The target is a DUF3307 domain-containing protein from Prochlorococcus, or possibly one domain of it.

Target sequence: MYFLEKLVPLVLGHFVADFAIQTDTVAINKCPNNNSKININWSWWMTGHVSLHGLIVFFVTGNSYLAFAEAIIHFYIDYLKCMGKFNLLIDQTLHIICKMIWVLFIIST

The starting design is a 63-residue minibinder: QRRMVRAFMDYLRGALRALDARERRVRAAGGPDAEAELRLVRDRMELASLQLPFSAIMYEALQ

Folding the sequences together gives this model.
């Protein structure tokens, strides 16, 4: 029962951040292989995007280690998707699995 | 939480309708950037289409 109480805000926050907050500009420019008309390096766009995801994990869990872990893992998953290694289904499934892992961690401690 | 999930589902449904309209406008207008814009629109539609059923599952799992 408490599993859903923590999982739902993590997954919903992830969905809001990936869809509602992530503009076309962010989605294009965070990928190093895209032809961008904006001259700010892709890493600035990516860092901002993954930092938002880390912040959401911190707000839900209160755990700064999980927030940092989320930012790092979100970076790698999104980077691999940018490079064509993951399709959207695999990308989103991995993100949801991460949220499940975070919830299992906070329940077990 | 259930009401927040429902509100997000309603938002996604509205966003999908808006994206469908945007796709039609881009196809009709054409131009040099149309293919790139259509890819962006379809990518966003695909993401929303994945998020909606997951959100529905969460909605039904909550009391």

The site is mostly helical and hydrophobic. It includes target V8, P9, V11, L12, F15, V16, F19, A20 and I28, along with L88, L89 and I96 further down the chain. Target D18, Q22, D24 and Q92 supply polar groups. The binder meets this surface with two helices. All changes in binding come from a computational model judging predicted structures, so neither structures nor outcomes are measured. Each candidate is made from, and compared with, the best design so far, called the template.

The first candidate changes D to M at position 43 and L to F at position 62, both in the binder's second helix. D43 has no lasting target contact, while L62 rests on target V8. Is this candidate predicted to lose affinity?

Yes, predicted affinity is lost, and the starting design remains the template. M43 only grazes target L88, and F62 reaches target L4 as well as V8. These contacts do not explain the loss, and neither edit can be blamed alone.

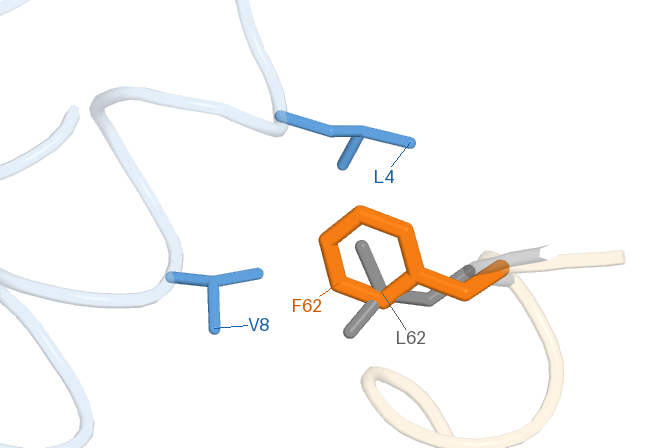
L to F at position 62 is shown near target L4 and V8, with the old side chain gray, the new one orange and target residues blue. The close-ups each come from a single predicted structure, whose polar contacts are dashed; the text follows the consensus of the predictions, so the two can differ.

Binder S55, in the second helix, just brushes target F15. Is weaker binding predicted for S to L at position 55?

No, comparable binding is predicted, and the edit is not kept. The leucine settles against target F15, and binder L62 gains contact with target L4, but this extra hydrophobic contact appears to add little.

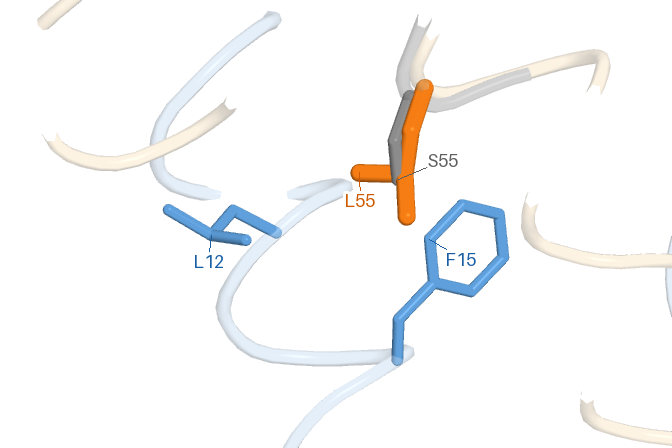
S to L at position 55 is shown with target L12 and F15.

In the first helix, binder F8 lies across target L12, F15 and V16. Does F to V at position 8 lose or gain affinity in the model?

It loses predicted affinity. Valine keeps only target L12, and binder Q51 loses its hydrogen bond to the backbone of target F15. Binder V5, F54 and M58 pick up contacts, but these apparently cannot replace the broad surface of the aromatic ring.

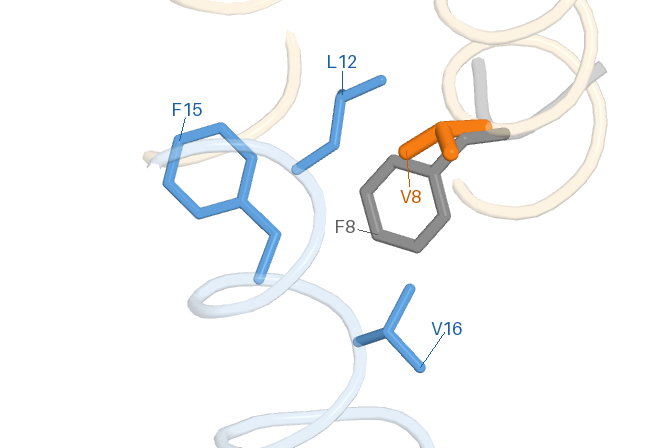
F to V at position 8 is shown with target L12, F15 and V16.

Binder Q51, in the second helix, leans on target F15 and hydrogen-bonds to its backbone. Is predicted binding lost with Q to H at position 51?

No, it is preserved in the model, and the template keeps Q51. Histidine still touches target F15 but hydrogen-bonds to target Q92 instead, while binder V5 and M58 gain contact with target L12. One polar interaction may be standing in for another.

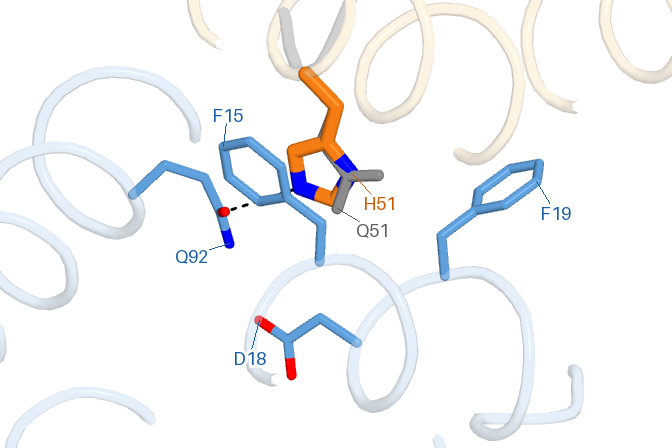
Q to H at position 51 is shown with target F15, D18, F19 and Q92.

Binder Q1, in the loop that begins the chain, touches target E5 and V8 and hydrogen-bonds to the E5 backbone. Does Q to M at position 1 improve predicted affinity?

Yes, predicted affinity improves, and this candidate becomes the template. Methionine gives up target E5 and lies against V8 and P9. Elsewhere, binder F54 gains target V11, and binder L40 leaves target D24. A flexible nonpolar side chain probably suits the valine and proline better than an amide does.

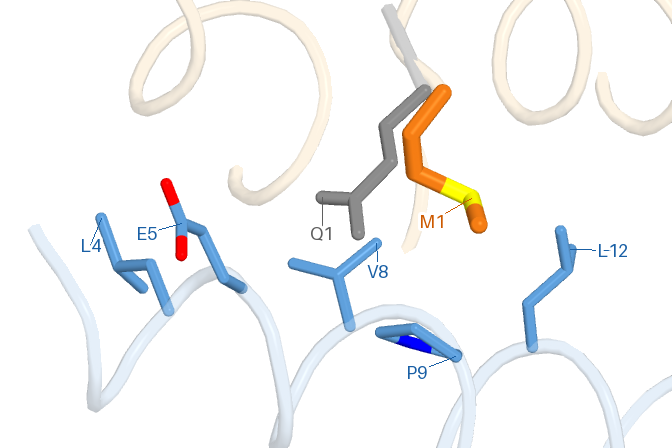
Q to M at position 1 is shown with target L4, E5, V8, P9 and L12.

The next candidate combines M to Q at position 4 with L to H at position 47. In the template, M4 in the first helix only skims target L12, while L47 in the second sits against target F19, L88 and Q92. Is the pair predicted to weaken or strengthen the association?

It strengthens the modelled association, so both edits join M1 in the template. Q4 still only skims target L12. H47 keeps target F19 and L88, adds D18 and hydrogen-bonds to Q92. Histidine plausibly suits this partly polar patch, but this comparison cannot credit either edit alone.

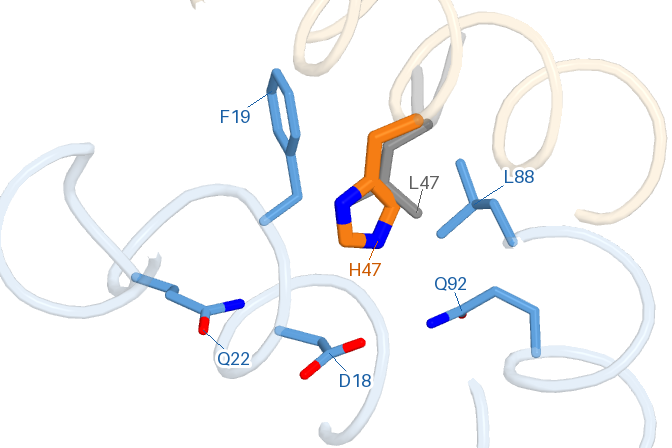
L to H at position 47 is shown with target D18, F19, Q22, L88 and Q92.

Binder R44, in the second helix, lies on target F19 and hydrogen-bonds to the backbones of F19 and Q22. Nearby, H47 contacts target D18, F19, L88 and Q92. Does a candidate with R to N at position 44 and H to W at position 47 lose predicted affinity?

Yes, much predicted affinity is lost. N44 touches target F19 and hydrogen-bonds to D24, but the backbone bonds vanish. W47 keeps histidine's neighbors without the hydrogen bond to target Q92, and the salt bridge from binder R22 to target D24 breaks. Asparagine may be too short, tryptophan too bulky, or both.

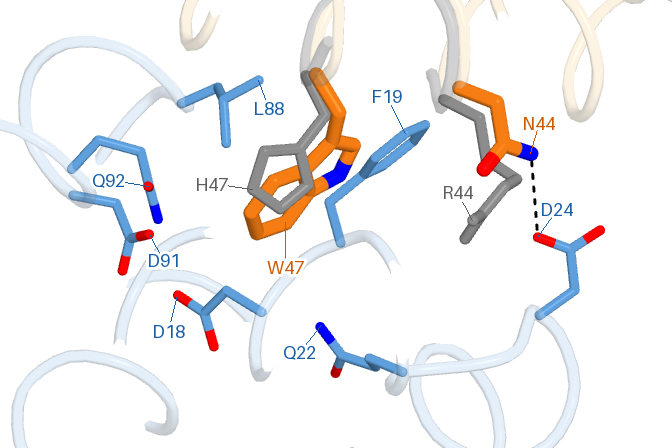
R to N at position 44 and H to W at position 47 are shown with target D18, F19, Q22, D24, L88 and Q92.

The binder's own L12, in the first helix, presses against target F19. Would one expect L to M at position 12 to bind less well than the template?

Yes, far weaker binding is predicted. Methionine still meets target F19, while binder Q51 moves its hydrogen bond from the target F15 backbone to target Q92. Leucine's branched shape may fit better, but the contacts do not explain so large a loss.

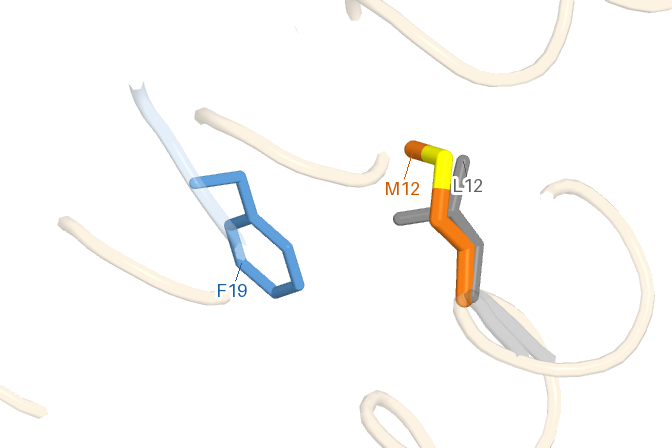
L to M at position 12 is shown with target F19.

Binder H47 touches target D18, F19 and L88 and hydrogen-bonds to Q92. Does reverting H to L at position 47, with binder Q4 retained, lose or gain computed affinity?

Neither gain nor loss is predicted, and H47 stays. Leucine contacts the same residues without the hydrogen bond, and binder L19 gains target F19. The bond therefore seems dispensable. This hints that Q4 contributed to the earlier gain, although its faint contact does not show how.

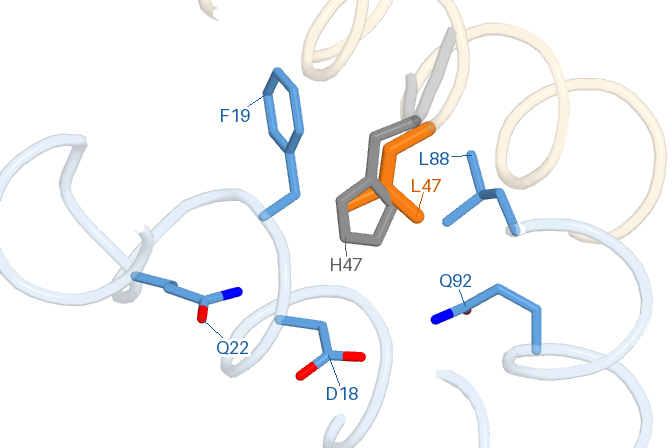
H to L at position 47 is shown with target D18, F19, Q22, L88 and Q92.

In the current template, binder F8 still spans target L12, F15 and V16. Is modelled binding lost with F to V at position 8 in this setting?

Yes, modelled binding declines sharply. Valine again holds only target L12. Binder V5 gains that residue too, but binder M58 loses target F15. The likely reason is again that valine cannot reach across the patch.

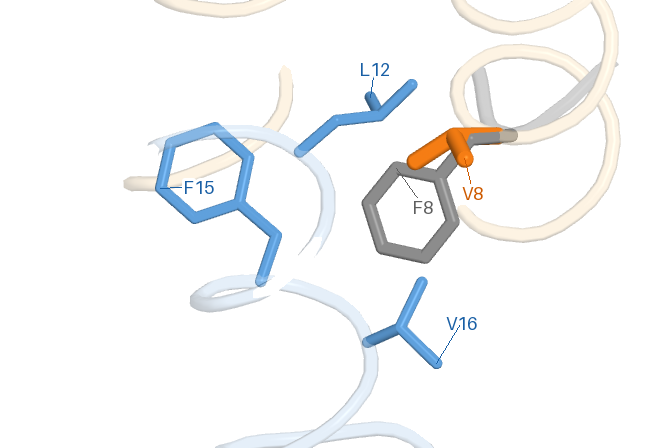
F to V at position 8 is shown beside target L12, F15 and V16.

Binder V5, in the first helix, lightly touches target V8 and L12, and binder L40, in the second, rests on target I28. Do V to A at position 5 and L to N at position 40 together improve predicted affinity?

No, predicted affinity drops steeply. A5 only grazes target L12, and N40 barely reaches target D24 and I28, although binder H47 gains a hydrogen bond to target D18. Lost hydrophobic cover on I28 is a plausible cause, but alanine could share the blame.

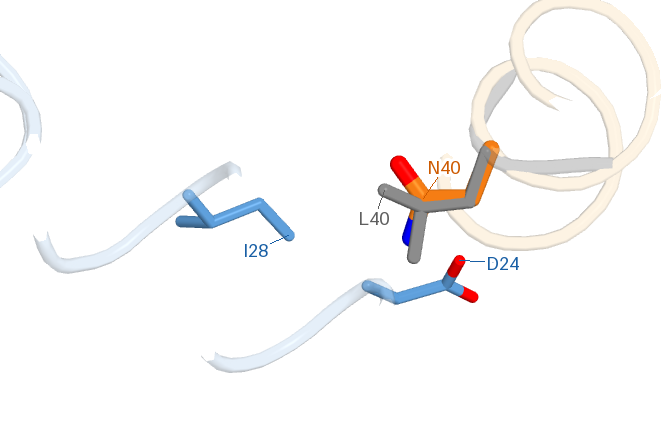
L to N at position 40 is shown with target D24 and I28.

Another candidate changes F to A at position 8, where the binder's ring contacts target L12, F15 and V16. Does this weaken or strengthen the modelled association?

It greatly weakens the modelled association. Alanine scarcely reaches target L12 and F15. Binder Y11 and L12 pick up target F15, but binder L12 loses target F19, and Q51 loses its bond to the target backbone. As with valine, the neighbors seem unable to make up for the missing ring.

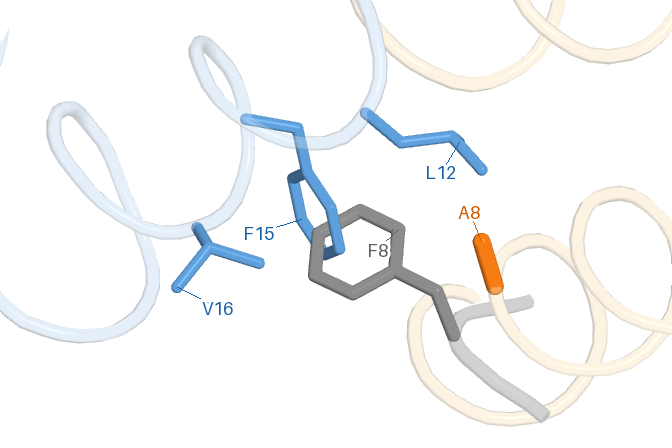
F to A at position 8 is shown with target L12, F15 and V16.

Binder G14, in the first helix, makes no consistent contact with the target. Is G to A at position 14 predicted to cost affinity?

No, predicted affinity is preserved, and the template is unchanged. Alanine makes no consistent contact either. It generally favors a helix more than glycine does, but no benefit shows here.

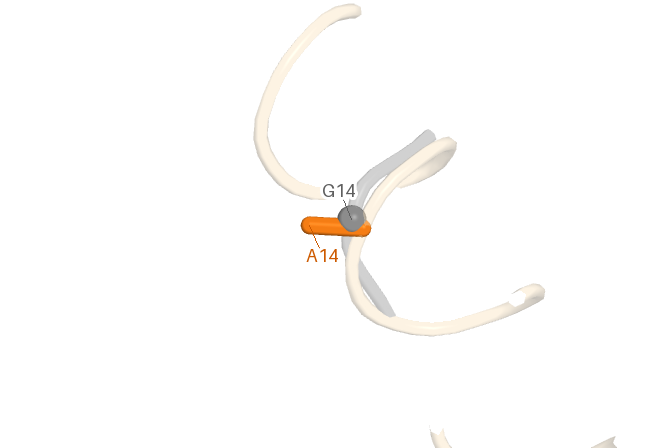
G to A at position 14 is shown, with no target residue close enough to draw.

Binder H47 contacts target D18, F19, L88 and Q92, and its neighbor A48 sits against target F19. Is weaker binding predicted for H to Q at position 47 together with A to Y at position 48?

Yes, much weaker binding is predicted. The model cannot place this binder on the target with confidence, so no new contacts can be described. Tyrosine may crowd target F19 where alanine fits, though the two edits are not separated.

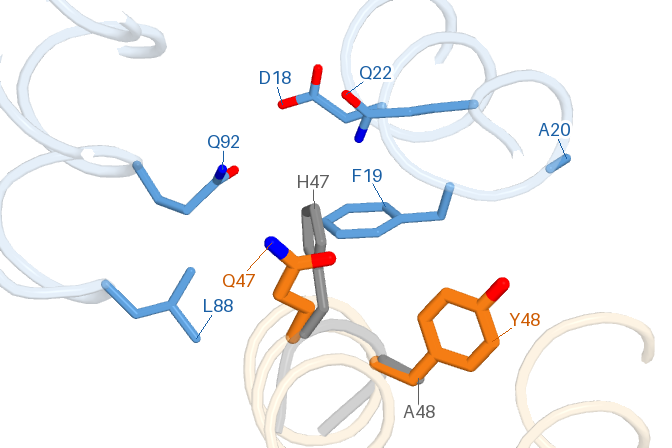
H to Q at position 47 and A to Y at position 48 are shown with target D18, F19, A20, Q22, L88 and Q92.

Binder Y11, in the first helix, covers target F19 and A20, while binder R44 touches F19 and bonds to the target backbone at F19 and Q22. Does a candidate with Y to A at position 11 and R to S at position 44 lose or gain predicted affinity?

It loses a great deal of predicted affinity. A11 has no lasting target contact, and S44 only brushes target F19 and D24. Binder R22 loses its salt bridge and binder H47 its hydrogen bond. Both edits strip side-chain surface from around target F19, which probably matters, though their shares are unknown.

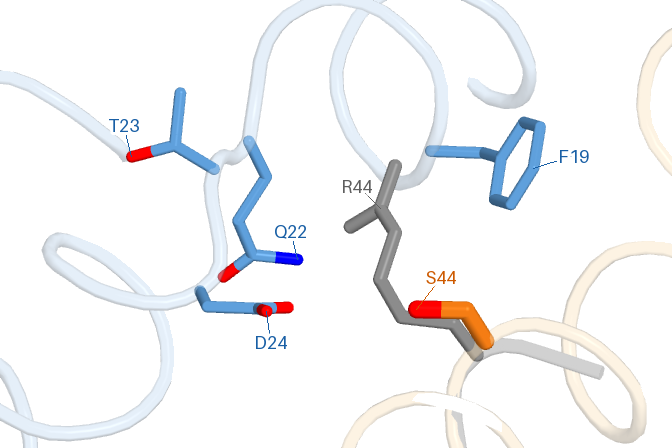
R to S at position 44 is shown with target F19, Q22, T23 and D24.

The template's H47 lies against target D18, F19 and L88 and hydrogen-bonds to Q92. Is computed binding lost with H to N at position 47 alone?

No, computed binding is preserved, and the template keeps histidine. Asparagine retains only target F19 and L88, while binder Q51 loses its backbone bond to target F15 and binder M58 loses contact with that residue. Together with the leucine result, this suggests that position 47 needs no particular polar interaction.

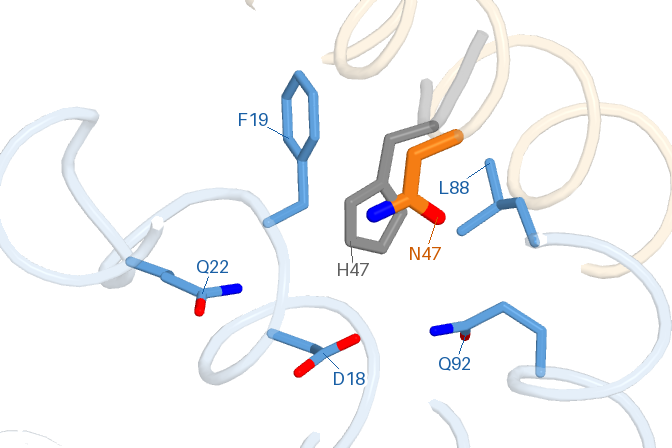
H to N at position 47 is shown with target D18, F19, Q22, L88 and Q92.

Binder Q51 touches target F15 and bonds to its backbone, and binder L62 rests on target V8. Do Q to D at position 51 and L to F at position 62 improve predicted affinity?

No, predicted affinity drops, and neither edit is kept. D51 touches target F15 without the hydrogen bond, F62 contacts target L4 and V8, and binder H47 adds packing against target Q92. Aspartate may be unwelcome beside a hydrophobic ring and near target D18. However, F62 also appears in an earlier losing candidate and is never tested alone, so the cause stays open.

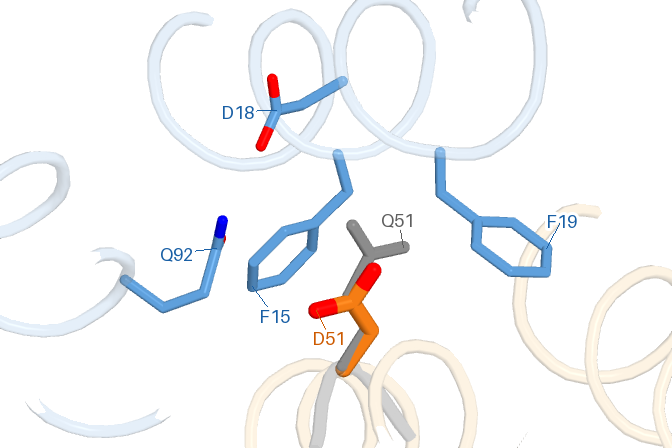
Q to D at position 51 is shown with target F15, D18, F19 and Q92.

The best design overall carries Q to M at position 1, M to Q at position 4 and L to H at position 47. It is predicted to bind far better than the starting design, and its interface is modelled with confidence.

Final sequence: MRRQVRAFMDYLRGALRALDARERRVRAAGGPDAEAELRLVRDRMEHASLQLPFSAIMYEALQ

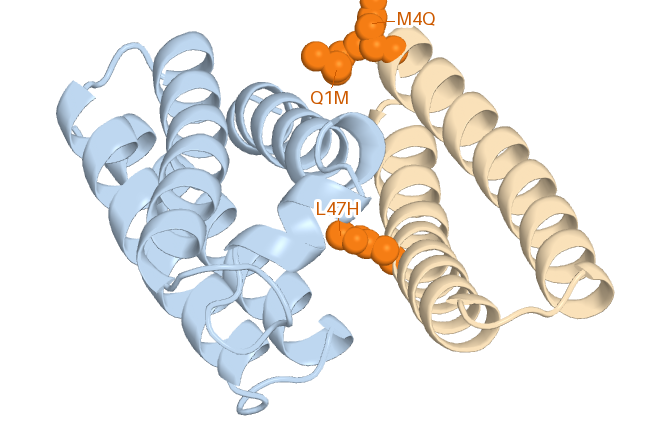
The whole final complex is shown with the target pale blue, the binder pale orange and the side chains that differ from the start as orange spheres.

The predictions favor a binder that covers the target's hydrophobic stretch from V8 to A20, especially F15 and F19. They favor a large aromatic ring at binder position 8, leucine over methionine at 12, and nonpolar methionine at 1, against target V8 and P9. Paired edits suggest, less firmly, keeping binder Y11 and a small A48 against target F19, hydrophobic L40 against target I28, and the long R44 that donates hydrogen bonds to the target backbone. Binder Q4 is worth retaining although its role is unclear, and the best design also keeps the salt bridge from binder R22 to target D24.

There is more freedom at binder position 47, where histidine, leucine and asparagine fare alike, and at 51, which accepts glutamine or histidine. Alanine at 14 and leucine at 55 make little difference. The predictions argue against shrinking position 8 and, with the doubt that paired edits carry, against shortening 11 or 44, making 40 polar, enlarging 48 or 62, or placing a negative charge at 51.